# Fitting a nanobody to an ANR family regulator

The target is an ANR family transcriptional regulator, or possibly one domain of it. Its site is a helical surface where two tryptophans lie among aliphatic, polar and charged side chains.

Target sequence: MKLPFKTNSELAAKEERKKNYQSAYVLWKKASKLTGKEINKHWCISRAEWCQKMHQEEVKLKTRKIYVPH

Starting nanobody: EVQLLESGGGEVQPGGSLRLSCAASGFTVSERAMSWYRQAPGKQREWVSTIFSSGSTYYAESVKGRFTISRDNAKNTLYLQMSSLRAEDTAVYYCAAIRFRPASPYPSIYWGQGTLVTVKP

Backbone model:
Amino acid sequence: MKLPFKTNSELAAKEERKKNYQSAYVLWKKASKLTGKEINKHWCISRAEWCQKMHQEEVKLKTRKIYVPH
Amino acid sequence: EVQLLESGGGEVQPGGSLRLSCAASGFTVSERAMSWYRQAPGKQREWVSTIFSSGSTYYAESVKGRFTISRDNAKNTLYLQMSSLRAEDTAVYYCAAIRFRPASPYPSIYWGQGTLVTVKP
């Protein structure tokens, strides 16, 4: 028997713990569509939103690395 | 530490209104999804409404059009404005905030202690 919600939410959490925020975002969004339980759906959407913010912060930090003259 | 303290419950007649409050500490109410749940006697806790950090709001079909979730960032408080109350709205209402860490495949939620709403016949 397939457990597609469990599989995707476990992969999403694993990717998030590795700080692979784009991968985690995609997996959280996928998991949110694989459950009929509102608490699970809202959980996954909330984690996806947080991963998106963390990815944006990561990109922001990389683009702010500039030489500062004396 | 996260704390959630609900208030504003009480007795009300059918068709009446109440405003529930949830004072939050240990985090900012706008930084994460916040929800209201309710539990009637002998029933499972059920989802009522969620406001996401983006400000987007969602409602259970049974309360849509009658309840409004909101927050006040200056007071660090979540609200549930309830109107057109019915007998089936009688329940203990819980404020809920998601736990960000550690990342979990299943819901990990901070709960308040609850505030009782009774809609008298």

All structures and binding outcomes here are computed, and none has been measured. Numbering is sequential along each chain, with no antibody scheme, and residues are the binder's unless marked as the target's.

Initially, CDR2 meets the target from H42 to K53, while CDR3 reaches target W43, R47 and W50 and a second helix spanning target S9 to R17. Each candidate is built on the running best, at first the starting nanobody.

## CDR2 and the middle of CDR3

How does binding shift, if at all, with F52R? It is predicted to stay about level, so the start remains the running best. Arginine gives up phenylalanine's packing against target H42 and S46 and forms a salt bridge with target E49. S53 and S54 lose their hydrogen bonds to that glutamate, which may cancel the benefit.

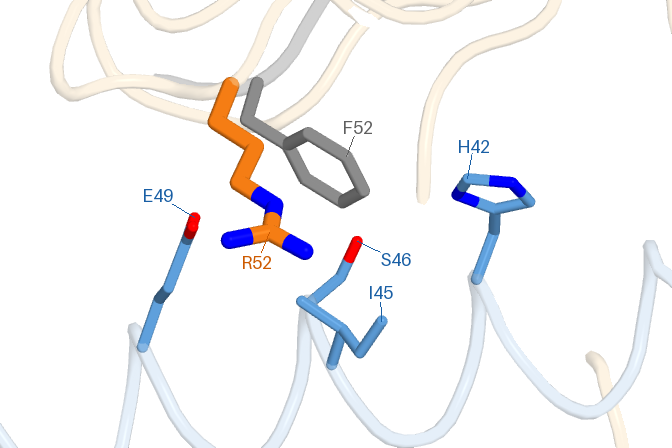
F52R beside target H42, I45, S46 and E49, with the old side chain gray, the new orange and target residues blue. The close-ups each come from a single predicted structure, whose polar contacts are dashed; the text follows the consensus of the predictions, so the two can differ.

Is binding tighter, looser or the same with T50L + A103Y + S104Y? Looser, by prediction. T50 only grazes target H42, but A103 lies against target E16 and R17, and the S104 backbone bonds to target W43. The larger replacements may crowd the site, though without a reliable model none can be singled out.

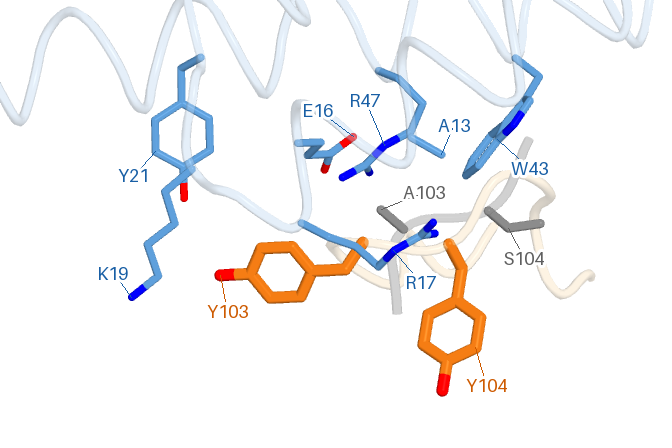
A103Y + S104Y near target E16, R17 and W43.

Does S104L favour binding or disfavour it? The prediction favours it, and it becomes the running best. Leucine keeps serine's backbone hydrogen bond to target W43, and Y106 adds another. F52 gains packing against target E49 as S54 loses its backbone bond there. Leucine makes no new contact itself, so it may act through loop shape.

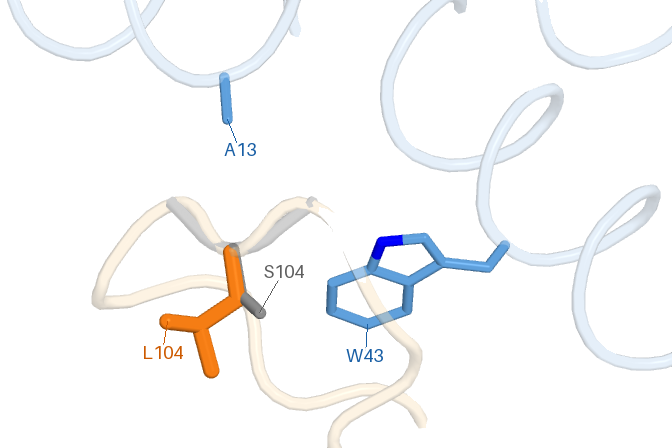
S104L with target A13 and W43.

Is F52W a gain or a loss for binding? Seemingly a loss, as modelled. Phenylalanine covers target H42, I45 and E49, whereas tryptophan rests on target S46 in a shifted pose. Y58 gains a hydrogen bond to target E49, but S53 loses its own, suggesting that the wider ring displaces CDR2.

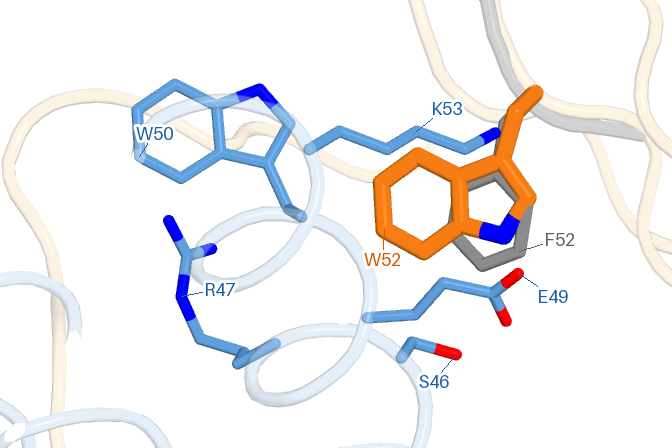
F52W near target S46, E49 and W50, with the old binder laid onto the new pose.

How does Y106N stack up against the running best? Behind it in predicted binding. The backbone bond to target W43 dwindles to a glancing contact, S108 stops packing there, and R99 loses its bond to target R47. Tyrosine may help hold CDR3 in shape.

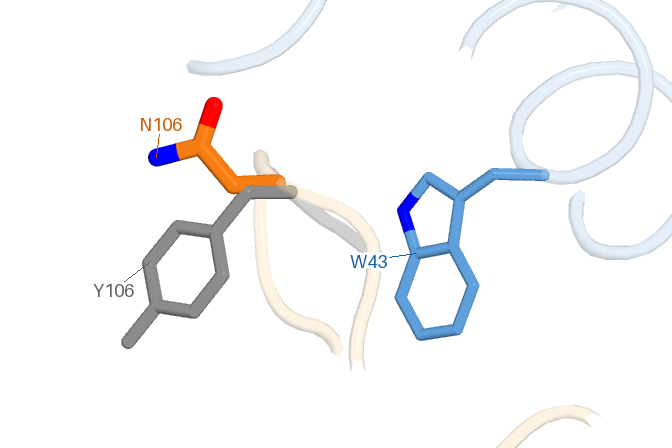
Y106N beside target W43.

Would you expect F52L + Y58K + F100D to help engage the target? Yes, it is predicted to help greatly, and all three mutations carry forward. The pose shifts: L52 keeps only the packing against target E49, and K58 brushes target I45 where tyrosine had no steady partner. D100 still lies against target W50, which replaces target R47 as its backbone partner. R32 and A33 in CDR1 now meet target W50 and S46, respectively. This reseating may explain the gain, but no single mutation can take the credit.

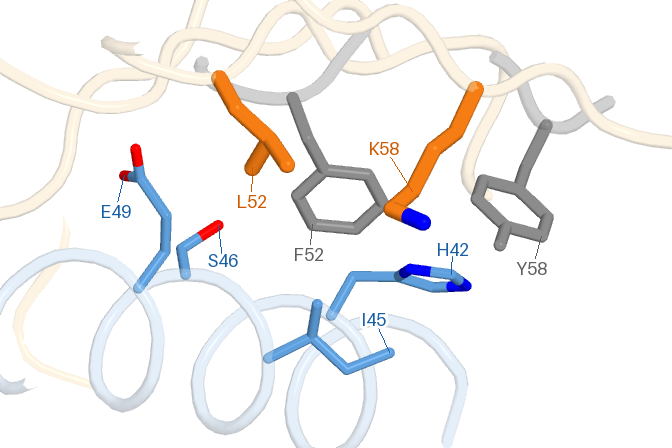
F52L + Y58K with target H42, I45, S46 and E49.

## The flanks of CDR3

Which way does binding move, if at all, with S108M? Sharply downward, in the calculation. Serine's backbone bonds to target W43, while the methionine candidate has no dependable pose. A long side chain may fit poorly beside that ring.

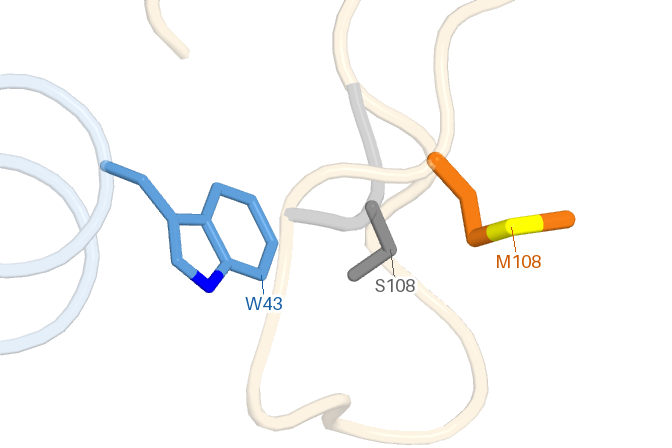
S108M beside target W43.

What is the verdict on I98Y + R101E + S108W: tighter, looser or the same? Looser, as computed. Position 98 trades target W50 for target H42 and W43, position 101 still just skims target R47, and position 108 loses its backbone bond to target W43. The binder shifts and CDR1 loses contacts, perhaps to accommodate the added rings.

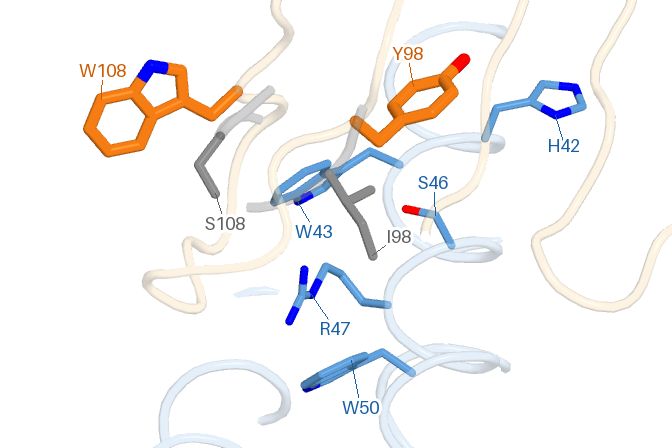
I98Y + S108W among target H42, W43, S46 and W50.

Does A33K + I98L + P107E favour binding or disfavour it? The prediction strongly disfavours it, and no trustworthy pose emerges. In the running best, A33 and I98 rest against target S46, and P107 against target I39 and W43. Placing charges at packed positions is a plausible cost, though the mutations are not separated.

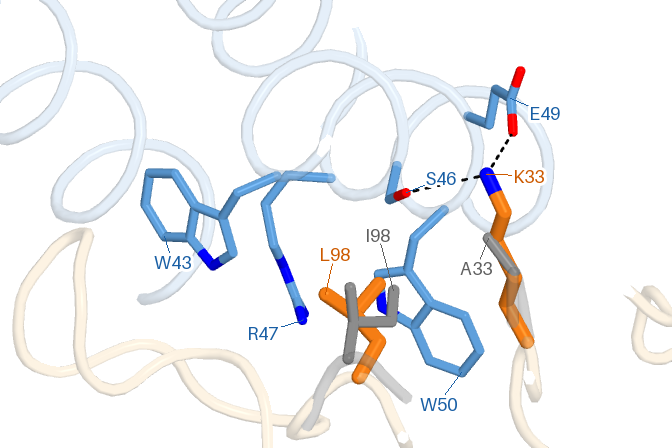
A33K + I98L near target S46, E49 and W50.

Would you call S108Y a gain or a loss? A large predicted loss. As with methionine, replacing the serine that bonds to target W43 leaves the binding geometry uncertain. Both a flexible chain and a ring fare badly, which suggests limited room.

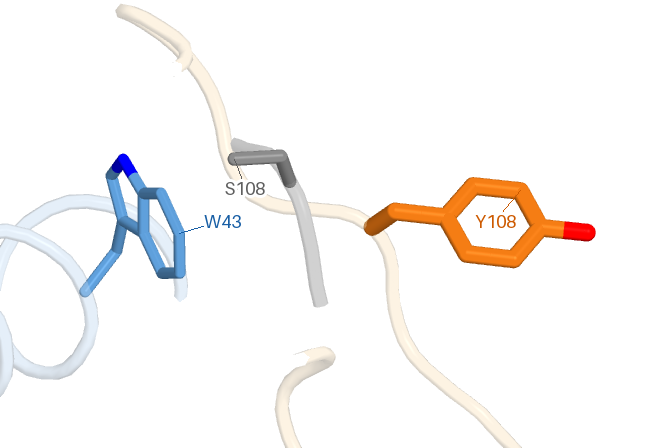
S108Y beside target W43.

Where does R99D stand against the running best? Far behind in computed binding, with no convincing pose. Aspartate might look suited to target R47, but R99 bonds to that residue through its backbone. That contact does not explain why the side chain matters so much.

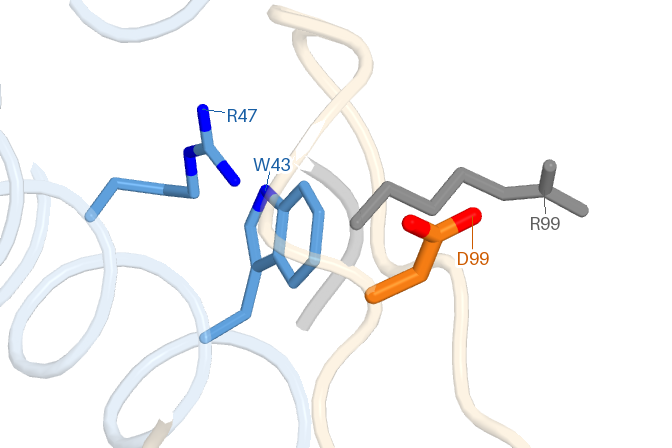
R99D with target W43 and R47.

## Across the three loops

Should E31S + R32L + R101F help engagement? No, it is expected to hinder it severely. Beforehand, the E31 backbone bonds to target K53, R32 lies against target W50, and R101 grazes target R47. With all three charges removed, the binder cannot be placed reliably, and the cause is unresolved.

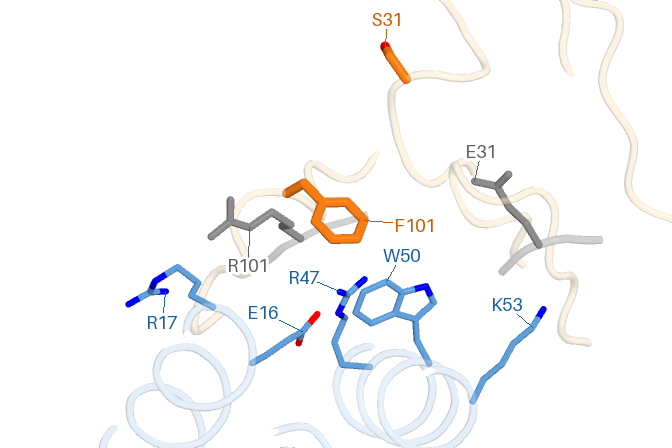
E31S + R101F near target R47, W50 and K53.

Does binding shift with S53N? It shifts steeply downward in the model, leaving no clear pose. Serine bonds to target E49 through both backbone and side chain. Asparagine is also polar, but its longer amide probably cannot reproduce the hydroxyl's geometry.

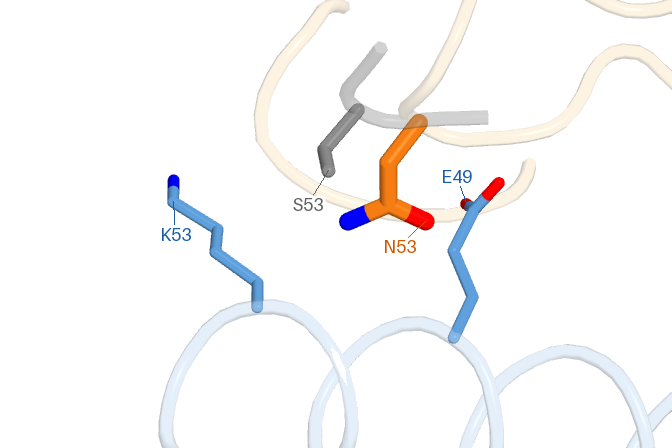
S53N with target E49 and K53.

Tighter, looser or unchanged with S54F + I98F + S108K? Much looser, by prediction. In a shifted pose, F54 meets target W50 and K53, and F98 leaves target S46 and W50 for target W43. The backbone bonds from S54 to target E49 and from S108 to target W43 disappear, along with CDR1 contacts. A new salt bridge between D100 and target R47 apparently cannot compensate.

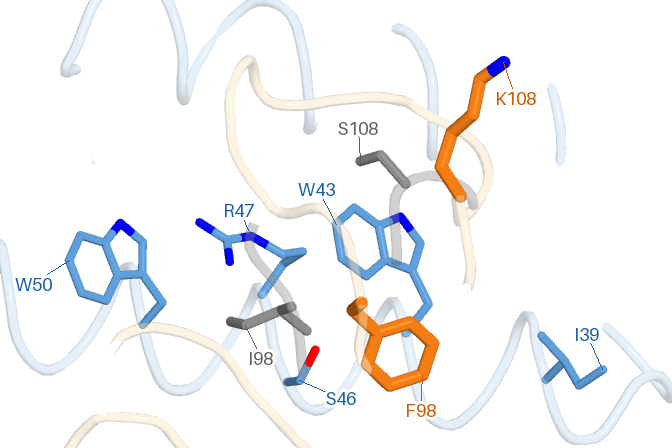
I98F + S108K among target I39, W43, S46 and W50.

Is binding favoured or disfavoured by R101Y + P102Y + S108T? Heavily disfavoured, as computed, with no credible pose. Unlike the lightly engaged R101, P102 nestles among target A13, E16, W28 and R47, where tyrosine may not fit. Threonine could also disturb the bond from position 108 to target W43, so the blame stays uncertain.

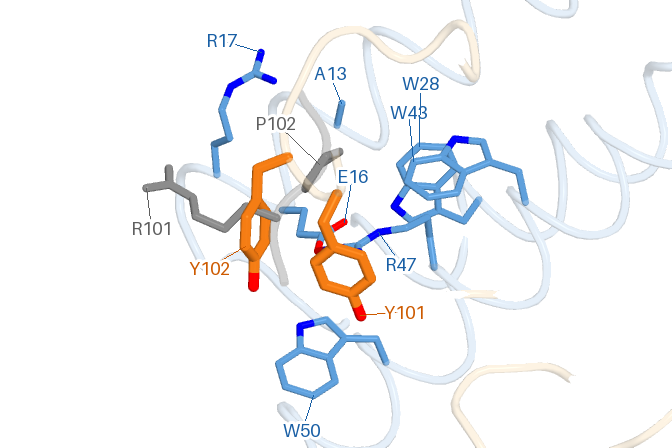
R101Y + P102Y near target A13, E16, W28 and R47.

Does P107I amount to a gain or a loss? A heavy loss in predicted binding, and the pose is unresolved. Proline sits against target I39 and W43. Isoleucine is also nonpolar, so the missing ingredient is probably proline's compact ring or its restraint on the backbone.

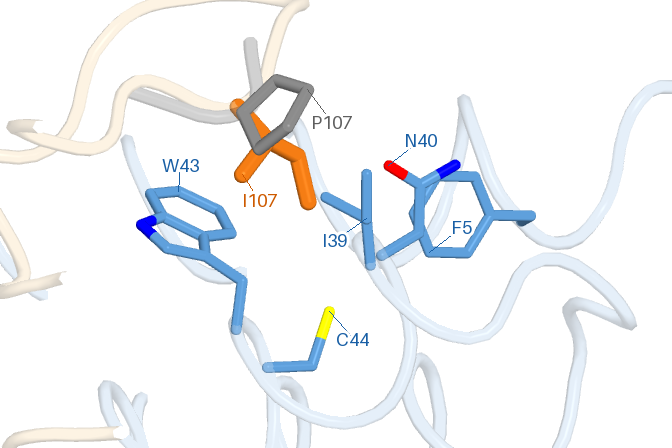
P107I with target F5, I39, N40 and W43.

How does E31D + L52E + I109Y compare with the running best? Far behind it, as modelled. The pose shifts, position 31 loses its backbone bond to target K53, and Y109 adds target I39 to the existing contact with target W43. E52 bonds to target S46 but brings a negative charge close to target E49, where leucine was neutral. Repulsion probably contributes.

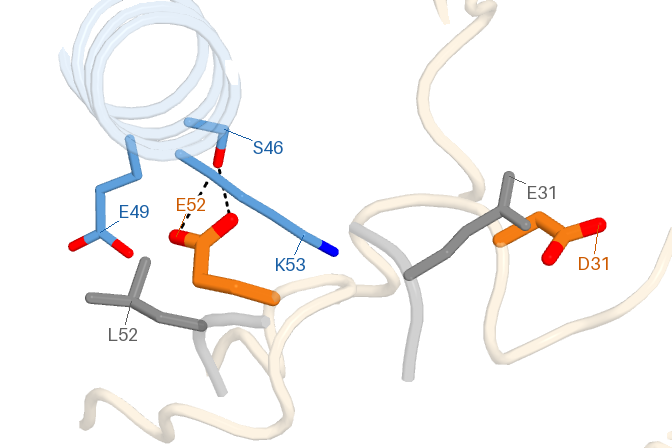
E31D + L52E with target S46, E49 and K53.

Would you expect D100L to help the binder engage? Yes, it is predicted to help, and it is kept. Leucine stays against target W50, while its backbone bond returns to target R47. K58 and A103 gain packing against target I45 and E16, respectively, although R32 and I98 leave target W50. A nonpolar side chain likely suits that tryptophan's face better than a carboxylate.

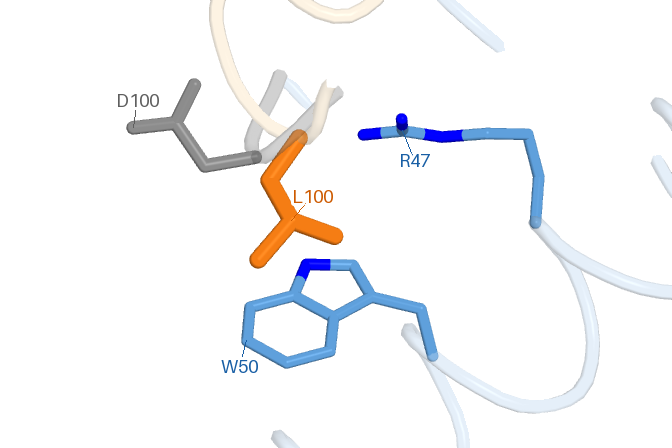
D100L with target R47 and W50.

## The whole interface

The best candidate overall carries F52L + Y58K + F100L + S104L. It has a confidently modelled interface and is predicted to bind far better than the start.

Final sequence: EVQLLESGGGEVQPGGSLRLSCAASGFTVSERAMSWYRQAPGKQREWVSTILSSGSTKYAESVKGRFTISRDNAKNTLYLQMSSLRAEDTAVYYCAAIRLRPALPYPSIYWGQGTLVTVKP

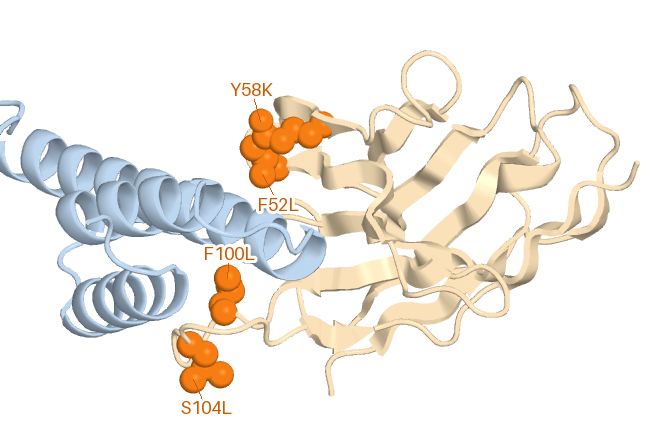
The final complex, with the target pale blue, the binder pale orange and side chains that differ from the start as orange spheres.

The predictions favour a CDR3 that keeps its backbone bonds to target W43 and R47 while covering target I39, W43 and W50, helped at target I39 by framework Y37 and W111. Single mutations support leucine over aspartate at 100 and over serine at 104, along with keeping R99, aromatic Y106, rigid P107 and small S108. A103 and P105 hold the second helix.

In CDR2, the predictions favour the small hydroxyl of S53 against target E49. Neighbouring L52 and K58 are supported only as part of a combination.

They argue against tryptophan at 52, larger residues at 108 and aspartate at 99, and less directly against an acid facing target E49 or charges at packed positions 33 and 107. New contacts are no assurance of better predicted binding when they come at the cost of the loops' existing hydrogen bonds.